# Nanobody variants against bacterial ribosomal protein uS15

This site on uS15, a protein of the bacterial small ribosomal subunit, mixes nonpolar helical surface with acidic side chains, arginines and a short terminal loop. The chemical problem is to cover the nonpolar surface without stripping water from polar groups that then find no partner.

Target sequence: MSLTKEFKADVIKQFGASEKNTGKSEVQVALYTRRISDLTGHLQLHPKDKHSRRGLLMLVAKRKKMLNYVKNIDIDRYRKVIAELDLRK

Starting nanobody: QLQLVESGGGLVQAGGSLRLSCTASGSKFRMGWFRQGPGKEREFVAYINWIGGRTYYADSVKGRFTISRDNAKNTLYLQMNSLKSEDTAVYYCAAKPLTSRGSADVWGKGTRVTVSS

The two are predicted to dock like this:
Amino acid sequence: MSLTKEFKADVIKQFGASEKNTGKSEVQVALYTRRISDLTGHLQLHPKDKHSRRGLLMLVAKRKKMLNYVKNIDIDRYRKVIAELDLRK
Amino acid sequence: QLQLVESGGGLVQAGGSLRLSCTASGSKFRMGWFRQGPGKEREFVAYINWIGGRTYYADSVKGRFTISRDNAKNTLYLQMNSLKSEDTAVYYCAAKPLTSRGSADVWGKGTRVTVSS
């Protein structure tokens, strides 16, 4: 499933308004999160699709890497993006 | 500035259905519904995070209520089926809710739902 231009624009508006360079990372995390959600739903219907499962694992790893980057540069930004995306434990 | 306007409240017989709407003046990805019954504190009803596609419901409404969003219209819905007298309350739309605390950044003015027996 692909993301619409309208959805991407809304995500950029939501996360990008505070700082030019820092909003870019949060936007990527949000886009990964939507793709992860879509792919998770696909795998519930097609549990033996190993190609998609590998893709899901790669997306989760990419999101974690980006989240770690944000955490290292600004803990308050990290906490905000975690809260906005419901990624807290 | 974000503004939330609820509609769709009214009087309905027990067992009936009602759909609430909340029109937002801007795009928000975390939204929810809360309600306040007579003499009670405001309580969580339903929550949606559109980015991750997650929904959550209070136990008292699971299986009866459905939260959804129409992105093209910036409209949040609450479909309420199998209504009970206990569902009588003022229902509030909320943006960026904290479901564990019953608080949010922005609240609507509320719409009244009365369920008669």
């Amino acid at each position: 499933m692909s993301l619409t231009k309208e959805f991407k624009a809304d995500v950029i508006k939501q996360f990008g308004a505070s700082e030019k360079n820092t909003g870019k990372s949060e936007v990527q995390v949000a886009l990964y999160t939507r793709r992860i959600s879509d792919l998770t739903g696909h795998l519930q219907l097609h549990p033996k699709d190993k190609h998609s499962r590998r893709g899901l694992l790669m997306l989760v790893a990419k999101r974690k890497k980006m989240l770690n980057y944000v955490k290292n540069i600004d803990i308050d930004r990290y906490r905000k993006v975690i809260a906005e995306l419901d990624l807290r434990k | 500035q974000l503004q939330l306007v609820e509609s769709g409240g009214g009087l309905v017989q027990a067992g009936g259905s009602l759909r609430l709407s909340c029109t937002a003046s801007g795009s928000k990805f975390r939204m929810g519904w809360f309600r306040q019954g007579p003499g009670k504190e405001r309580e969580f009803v339903a929550y949606i995070n559109w980015i991750g596609g997650r929904t959550y419901y209070a136990d008292s409404v699971k299986g009866r209520f459905t939260i959804s969003r129409d992105n093209a219209k910036n409209t949040l819905y609450l479909q309420m089926n199998s209504l009970k007298s206990e569902d009588t309350a003022v229902y509030y739309c909320a943006a960026k809710p904290l479901t564990s605390r019953g608080s949010a950044d922005v609240w609507g003015k509320g719409t009244r739902v009365t369920v008669s027996s």

Nothing here is measured: the structures are predictions, and each outcome comes from comparing computed interfaces. Every candidate is built on and judged against the parent sequence, meaning the best design up to that point. Residues belong to the nanobody unless marked as the target's.

1. N49F lowers predicted affinity. In the parent sequence, N49 hydrogen-bonds to target D86 and to the backbone of target E84. Phenylalanine can make neither bond and brings a bulky ring to a polar spot, which may be why the model cannot place this candidate reliably.

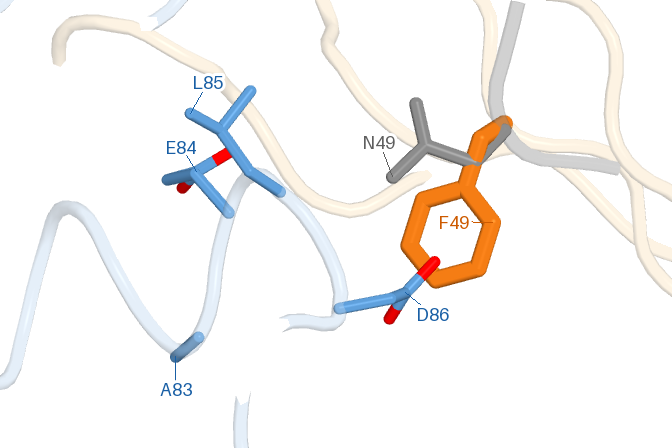
N49F is laid onto the parent pose near target E84, L85 and D86, with the old side chain gray, the new one orange and target residues blue. Dashes in these pictures mark polar contacts in a single prediction; the discussion ignores those that don't recur across predictions.

2. With N49F/K96L/R101P, the modelled interaction gets weaker. Besides the amide of N49, this removes the charge that lets K96 form a salt bridge with target E84; R101 has no consistent contact to lose. The binding mode is uncertain, and since N49F is harmful alone, the other two changes cannot be judged.

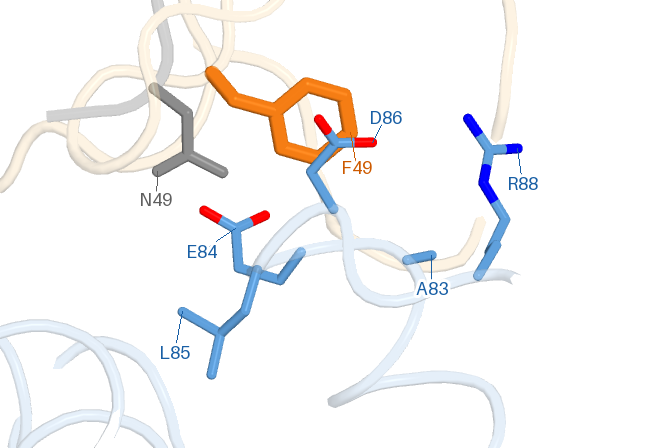
N49F is shown with target A83 through D86 and R88.

3. R30N/N49K/W50M is less likely to bind, by the model. In the parent sequence, R30 pairs with target E84, N49 bonds to target E84 and D86, and W50 rests against target F7 while its backbone bonds to target R34. No dependable complex emerges. Lysine might seem suited to these acidic neighbours, but its effect cannot be separated from the loss of the arginine and the aromatic ring.

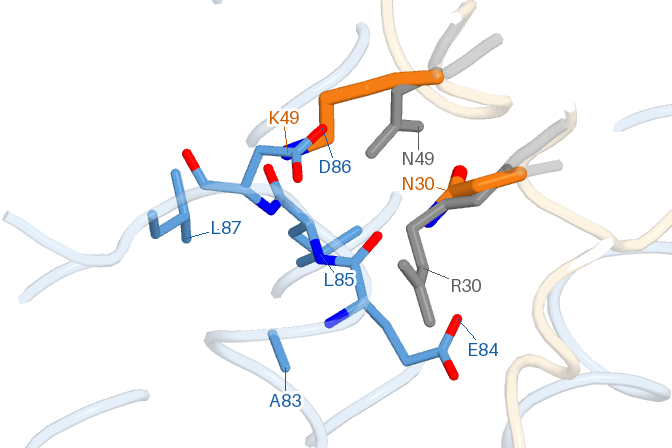
N49K and R30N are overlaid on the parent pose beside target A83 through L87.

4. The modelled interface deteriorates with I51Q. I51 sits in a largely nonpolar patch formed by target F7, F15, A30, T33 and L85. The candidate's position is unresolved, but glutamine probably pays a penalty for taking its amide out of water into a place with few hydrogen-bond partners.

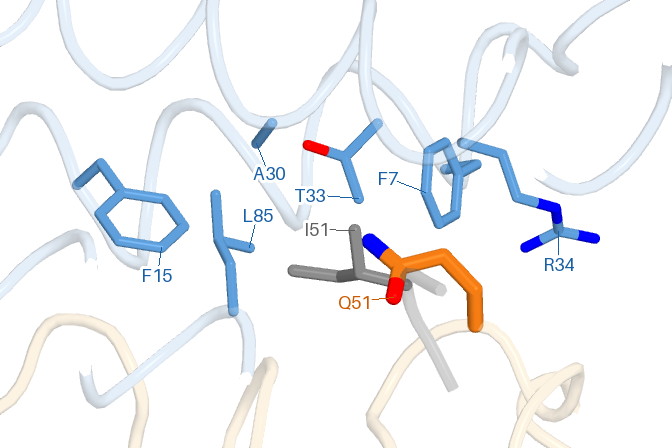
I51Q is laid onto the parent pose among target F7, F15, A30, T33, R34 and L85.

5. For S27G/Y47N/G52R, predicted affinity falls. S27 hydrogen-bonds to target D10, Y47 bonds to and leans on target D86, and the G52 backbone bonds to target S37. Losing the two hydroxyls could matter, as could crowding by arginine, but the model offers no trustworthy arrangement to decide between them. The starting design remains the parent sequence.

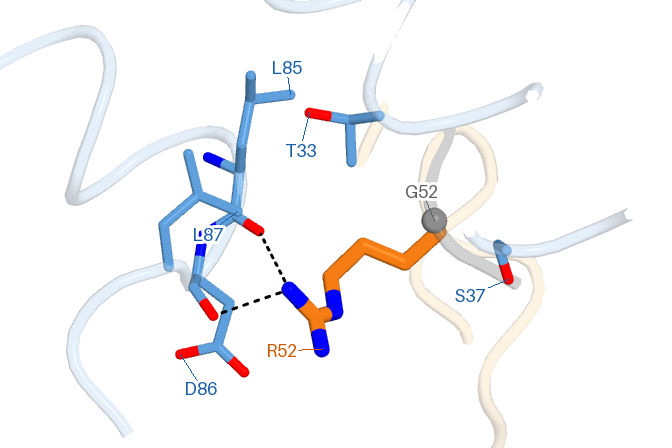
G52R appears with target T33, S37, L85, D86 and L87.

6. With K28I/F29I/G52S, predicted affinity rises. S52 keeps the backbone bond to target S37 and adds a hydrogen bond to the backbone of target L85. Where F29 lies against target F7, D10, V11 and Q14, I29 meets target E84 instead, and position 28 loses a glancing contact with target Q14. The nanobody shifts: N49 gains contact with target L85 and Y56 with target D86, while I51 leaves target F7 and A30, and R69 nears the like-charged target R34. The serine's extra bond is a plausible contributor, though this comparison does not isolate it. All three changes carry forward.

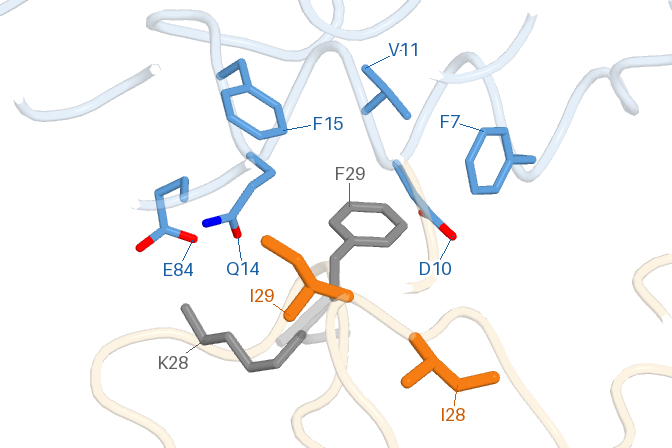
F29I and K28I are shown with target F7, D10, V11, Q14, F15 and E84.

7. N49F/S52G/S100P makes the modelled interaction much weaker. It removes the N49 amide that bonds to target E84 and D86, together with the serine that bonds to target L85; S100 has no stable contact. The model settles on no clear placement, perhaps because two neighbouring polar anchors disappear at once.

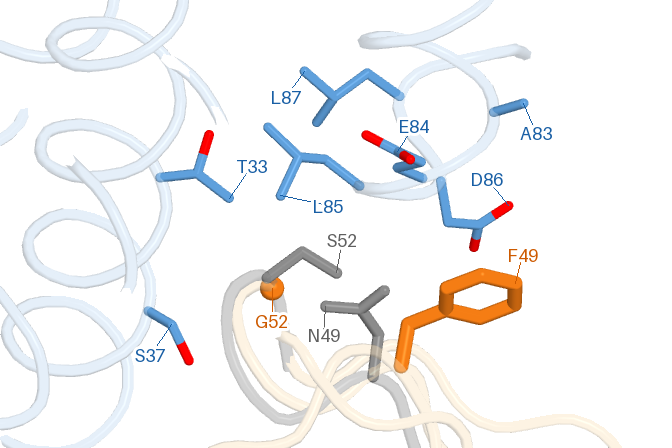
N49F and S52G are drawn with target T33, S37 and A83 through L87.

8. R30I/Y47L/Y56D is far less likely to bind, by the model. In the parent sequence, R30 forms salt bridges with target E84 and D86 and bonds to the target backbone at A83 and E84, while both tyrosines contact target D86. The new geometry is uncertain. Replacing hydrogen-bond donors with hydrocarbon and adding a carboxylate probably suits this acidic stretch poorly.

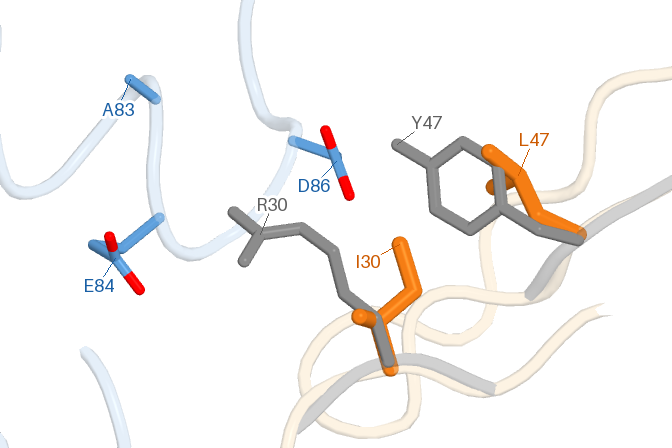
R30I and Y47L are superimposed on the parent pose next to target A83, E84 and D86.

9. Y56R improves the modelled interface. Y56 lies against target D86, whereas R56 has no persistent partner, so direct contacts do not explain the gain. Longer-range attraction to the target's acidic residues is one possibility. R56 joins the parent sequence.

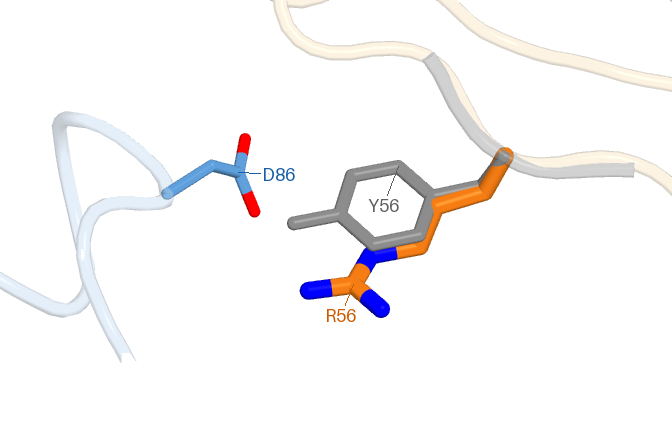
Y56R is shown with target D86.

10. Under I29F/N49F/L98I, predicted affinity falls sharply. In the parent sequence, I29 contacts target F15 and E84, and L98 covers target F7, D10, V11 and Q14. Both replacements stay nonpolar but alter shape, and N49F again removes the bonds to target E84 and D86. With no reliable structure for the candidate, the loss cannot be apportioned.

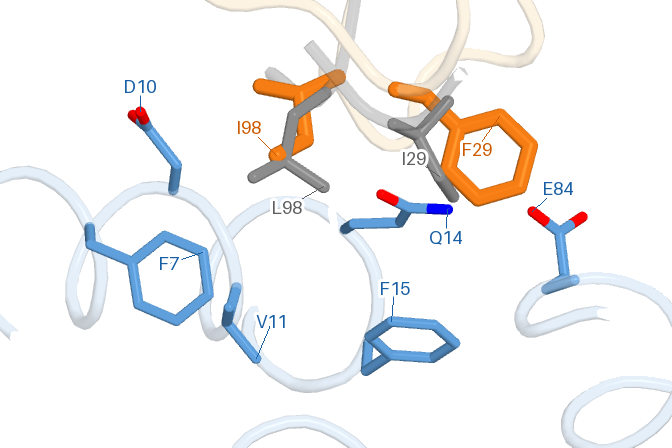
L98I and I29F appear with target F7, D10, V11, Q14, F15 and E84.

11. N49S alone makes the modelled interface deteriorate badly. Asparagine lies along target L85 and D86 while bonding to both target D86 and the backbone of target E84; with serine, the model loses confidence in the complex. Serine is polar but probably too short to span these partners. Taken with N49F, this suggests that the position needs both the reach and the chemistry of asparagine.

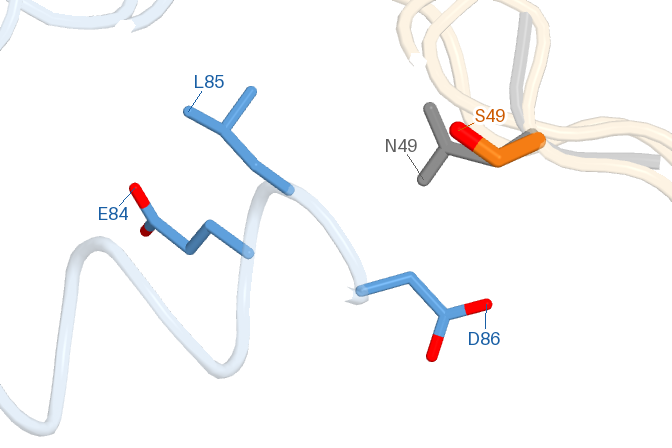
N49S is drawn beside target E84, L85 and D86.

12. The modelled interaction gets far weaker with R30T/N49R/I51T. R30 only grazes the target in this parent sequence, but N49 holds its usual bonds and I51 nestles against target F15, T33, R34 and L85. No convincing placement results. Arginine may be too long for position 49, and threonine too small and polar for position 51, though neither is tested alone.

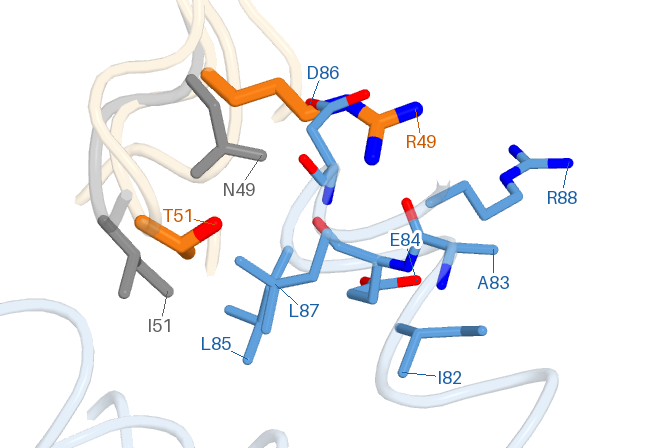
I51T and N49R are laid onto the parent pose with target I82 through R88.

13. I29V/G53I/K96R reduces predicted affinity. The shorter V29 gives up target F15 and E84 and merely brushes target Q14. I53 makes fuller contact with target S37 than glycine does, and position 96 has no lasting contact before or after. W50 gains contact with target F7, D10 and V11, but S27 loses its packing against target D10, and I51 against target R34. The lost packing seems to outweigh the gains, even with R69 no longer near target R34.

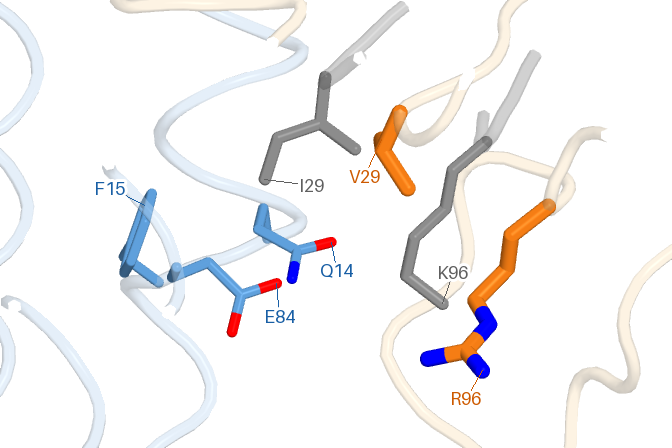
I29V and K96R are shown with target Q14, F15 and E84.

14. With I28T/I29L/Y47V, the modelled interaction gets stronger. The changed residues do not themselves explain this: position 28 still just skims target F7, L29 keeps target E84 but loses target F15, and V47 gives up the tyrosine's contacts with target D86. The benefit may be indirect, since R30 regains a salt bridge with target D86 and a bond to the backbone of target A83, while S27 comes against target F7. All three changes enter the parent sequence.

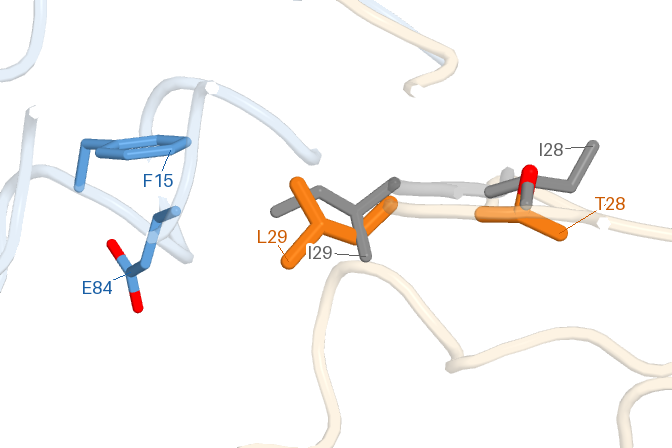
I29L and I28T appear with target F15 and E84.

15. S52G causes a large fall in predicted affinity. Glycine retains the backbone bond to target S37 but loses the bond to the backbone of target L85. R30 also loses its salt bridge with target D86 and its bonds to the target backbone at A83 and E84. This single change isolates the value of serine, whose hydroxyl probably helps hold the surrounding polar network in register.

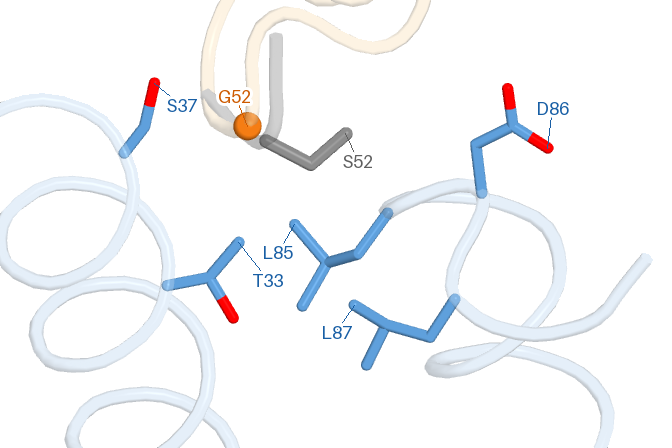
S52G is drawn with target T33, S37, L85, D86 and L87.

16. S27R/L98F/S100L is much less likely to bind, by the model. R27 forms a salt bridge with target D10 in place of a hydrogen bond, but loses target F7. F98 keeps target D10 and Q14 while giving up target F7 and V11, and position 100 loses a faint contact with target Q14. W50 also leaves target F7, and T99 leaves target D10. The new charge pair apparently cannot make up for the uncovered nonpolar surface.

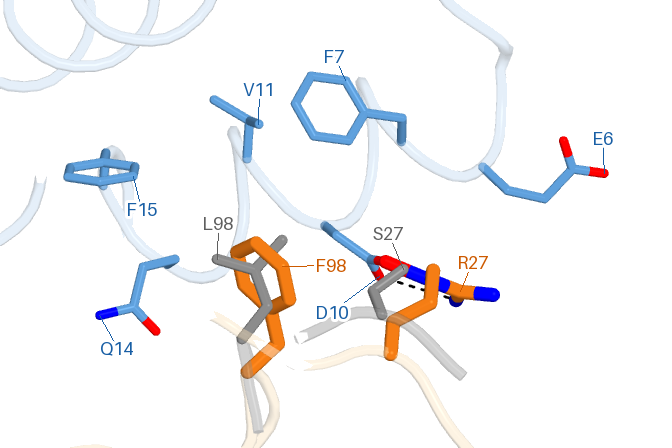
L98F and S27R are shown with target E6, F7, D10, V11, Q14 and F15.

17. With L29I/S52T/R54K, the modelled interface deteriorates severely. In the parent sequence, L29 contacts target E84, S52 bonds to target S37 and L85, and R54 bonds to the backbone of target D86 despite lying near target R63. The changes look conservative, yet the candidate cannot be positioned with confidence. Threonine's extra methyl may crowd its site, or lysine may fail to reproduce arginine's bonding. The parent sequence is kept.

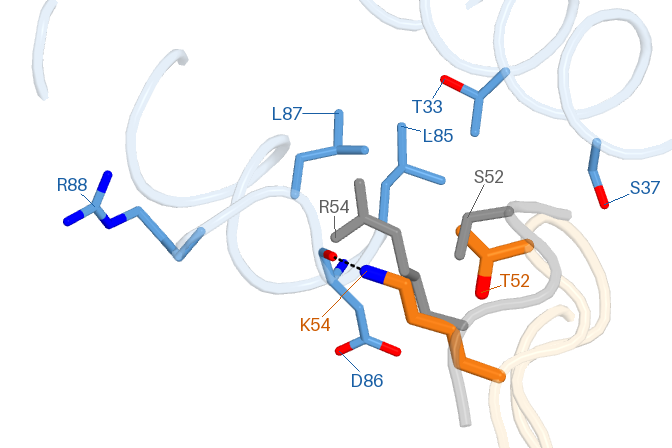
S52T and R54K appear with target T33, S37 and L85 through R88.

The best design is candidate 14, which differs from the start by K28T/F29L/Y47V/G52S/Y56R. Its modelled interaction is far stronger than that of the starting nanobody, and its interface is predicted with confidence.

Final sequence: QLQLVESGGGLVQAGGSLRLSCTASGSTLRMGWFRQGPGKEREFVAVINWISGRTRYADSVKGRFTISRDNAKNTLYLQMNSLKSEDTAVYYCAAKPLTSRGSADVWGKGTRVTVSS

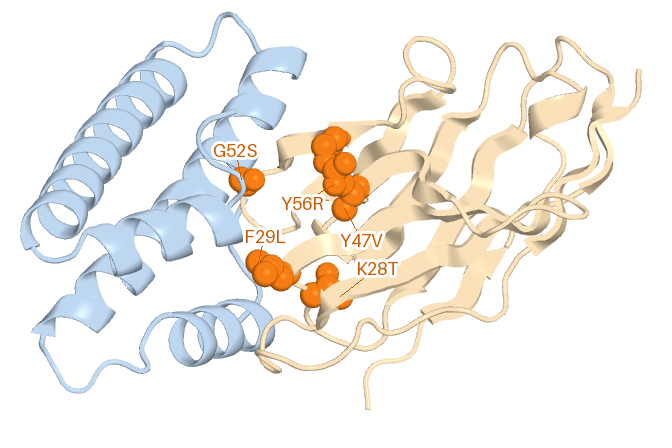
The final complex shows the target in pale blue and the nanobody in pale orange, with side chains that differ from the start as orange spheres.

The predictions favor a precise set of hydrogen-bond donors facing target A83 through D86. Asparagine at 49 and serine at 52 have the clearest support, because each is tested alone. Arginines at 30 and 54 complete this network in the final model, although they are only varied alongside other residues. Arginine is preferred to tyrosine at 56 without making a steady contact, and the tyrosine at 47 is dispensable in the final context.

On the helices, the predictions favor well-fitted nonpolar side chains: isoleucine at 51 against target F7, F15, A30, T33 and L85, and, on evidence from combined changes, leucine at 98 over target F7 and V11, tryptophan at 50 on target F7, and leucine at 29 beside target E84. They disfavor a polar residue at 51, glycine at 52 and every replacement tried at 49. Combinations that uncover target F7, or trade donors near target D86 for hydrocarbon and negative charge, also fare poorly, and adding a positive charge near an acidic residue is no guarantee of higher predicted affinity.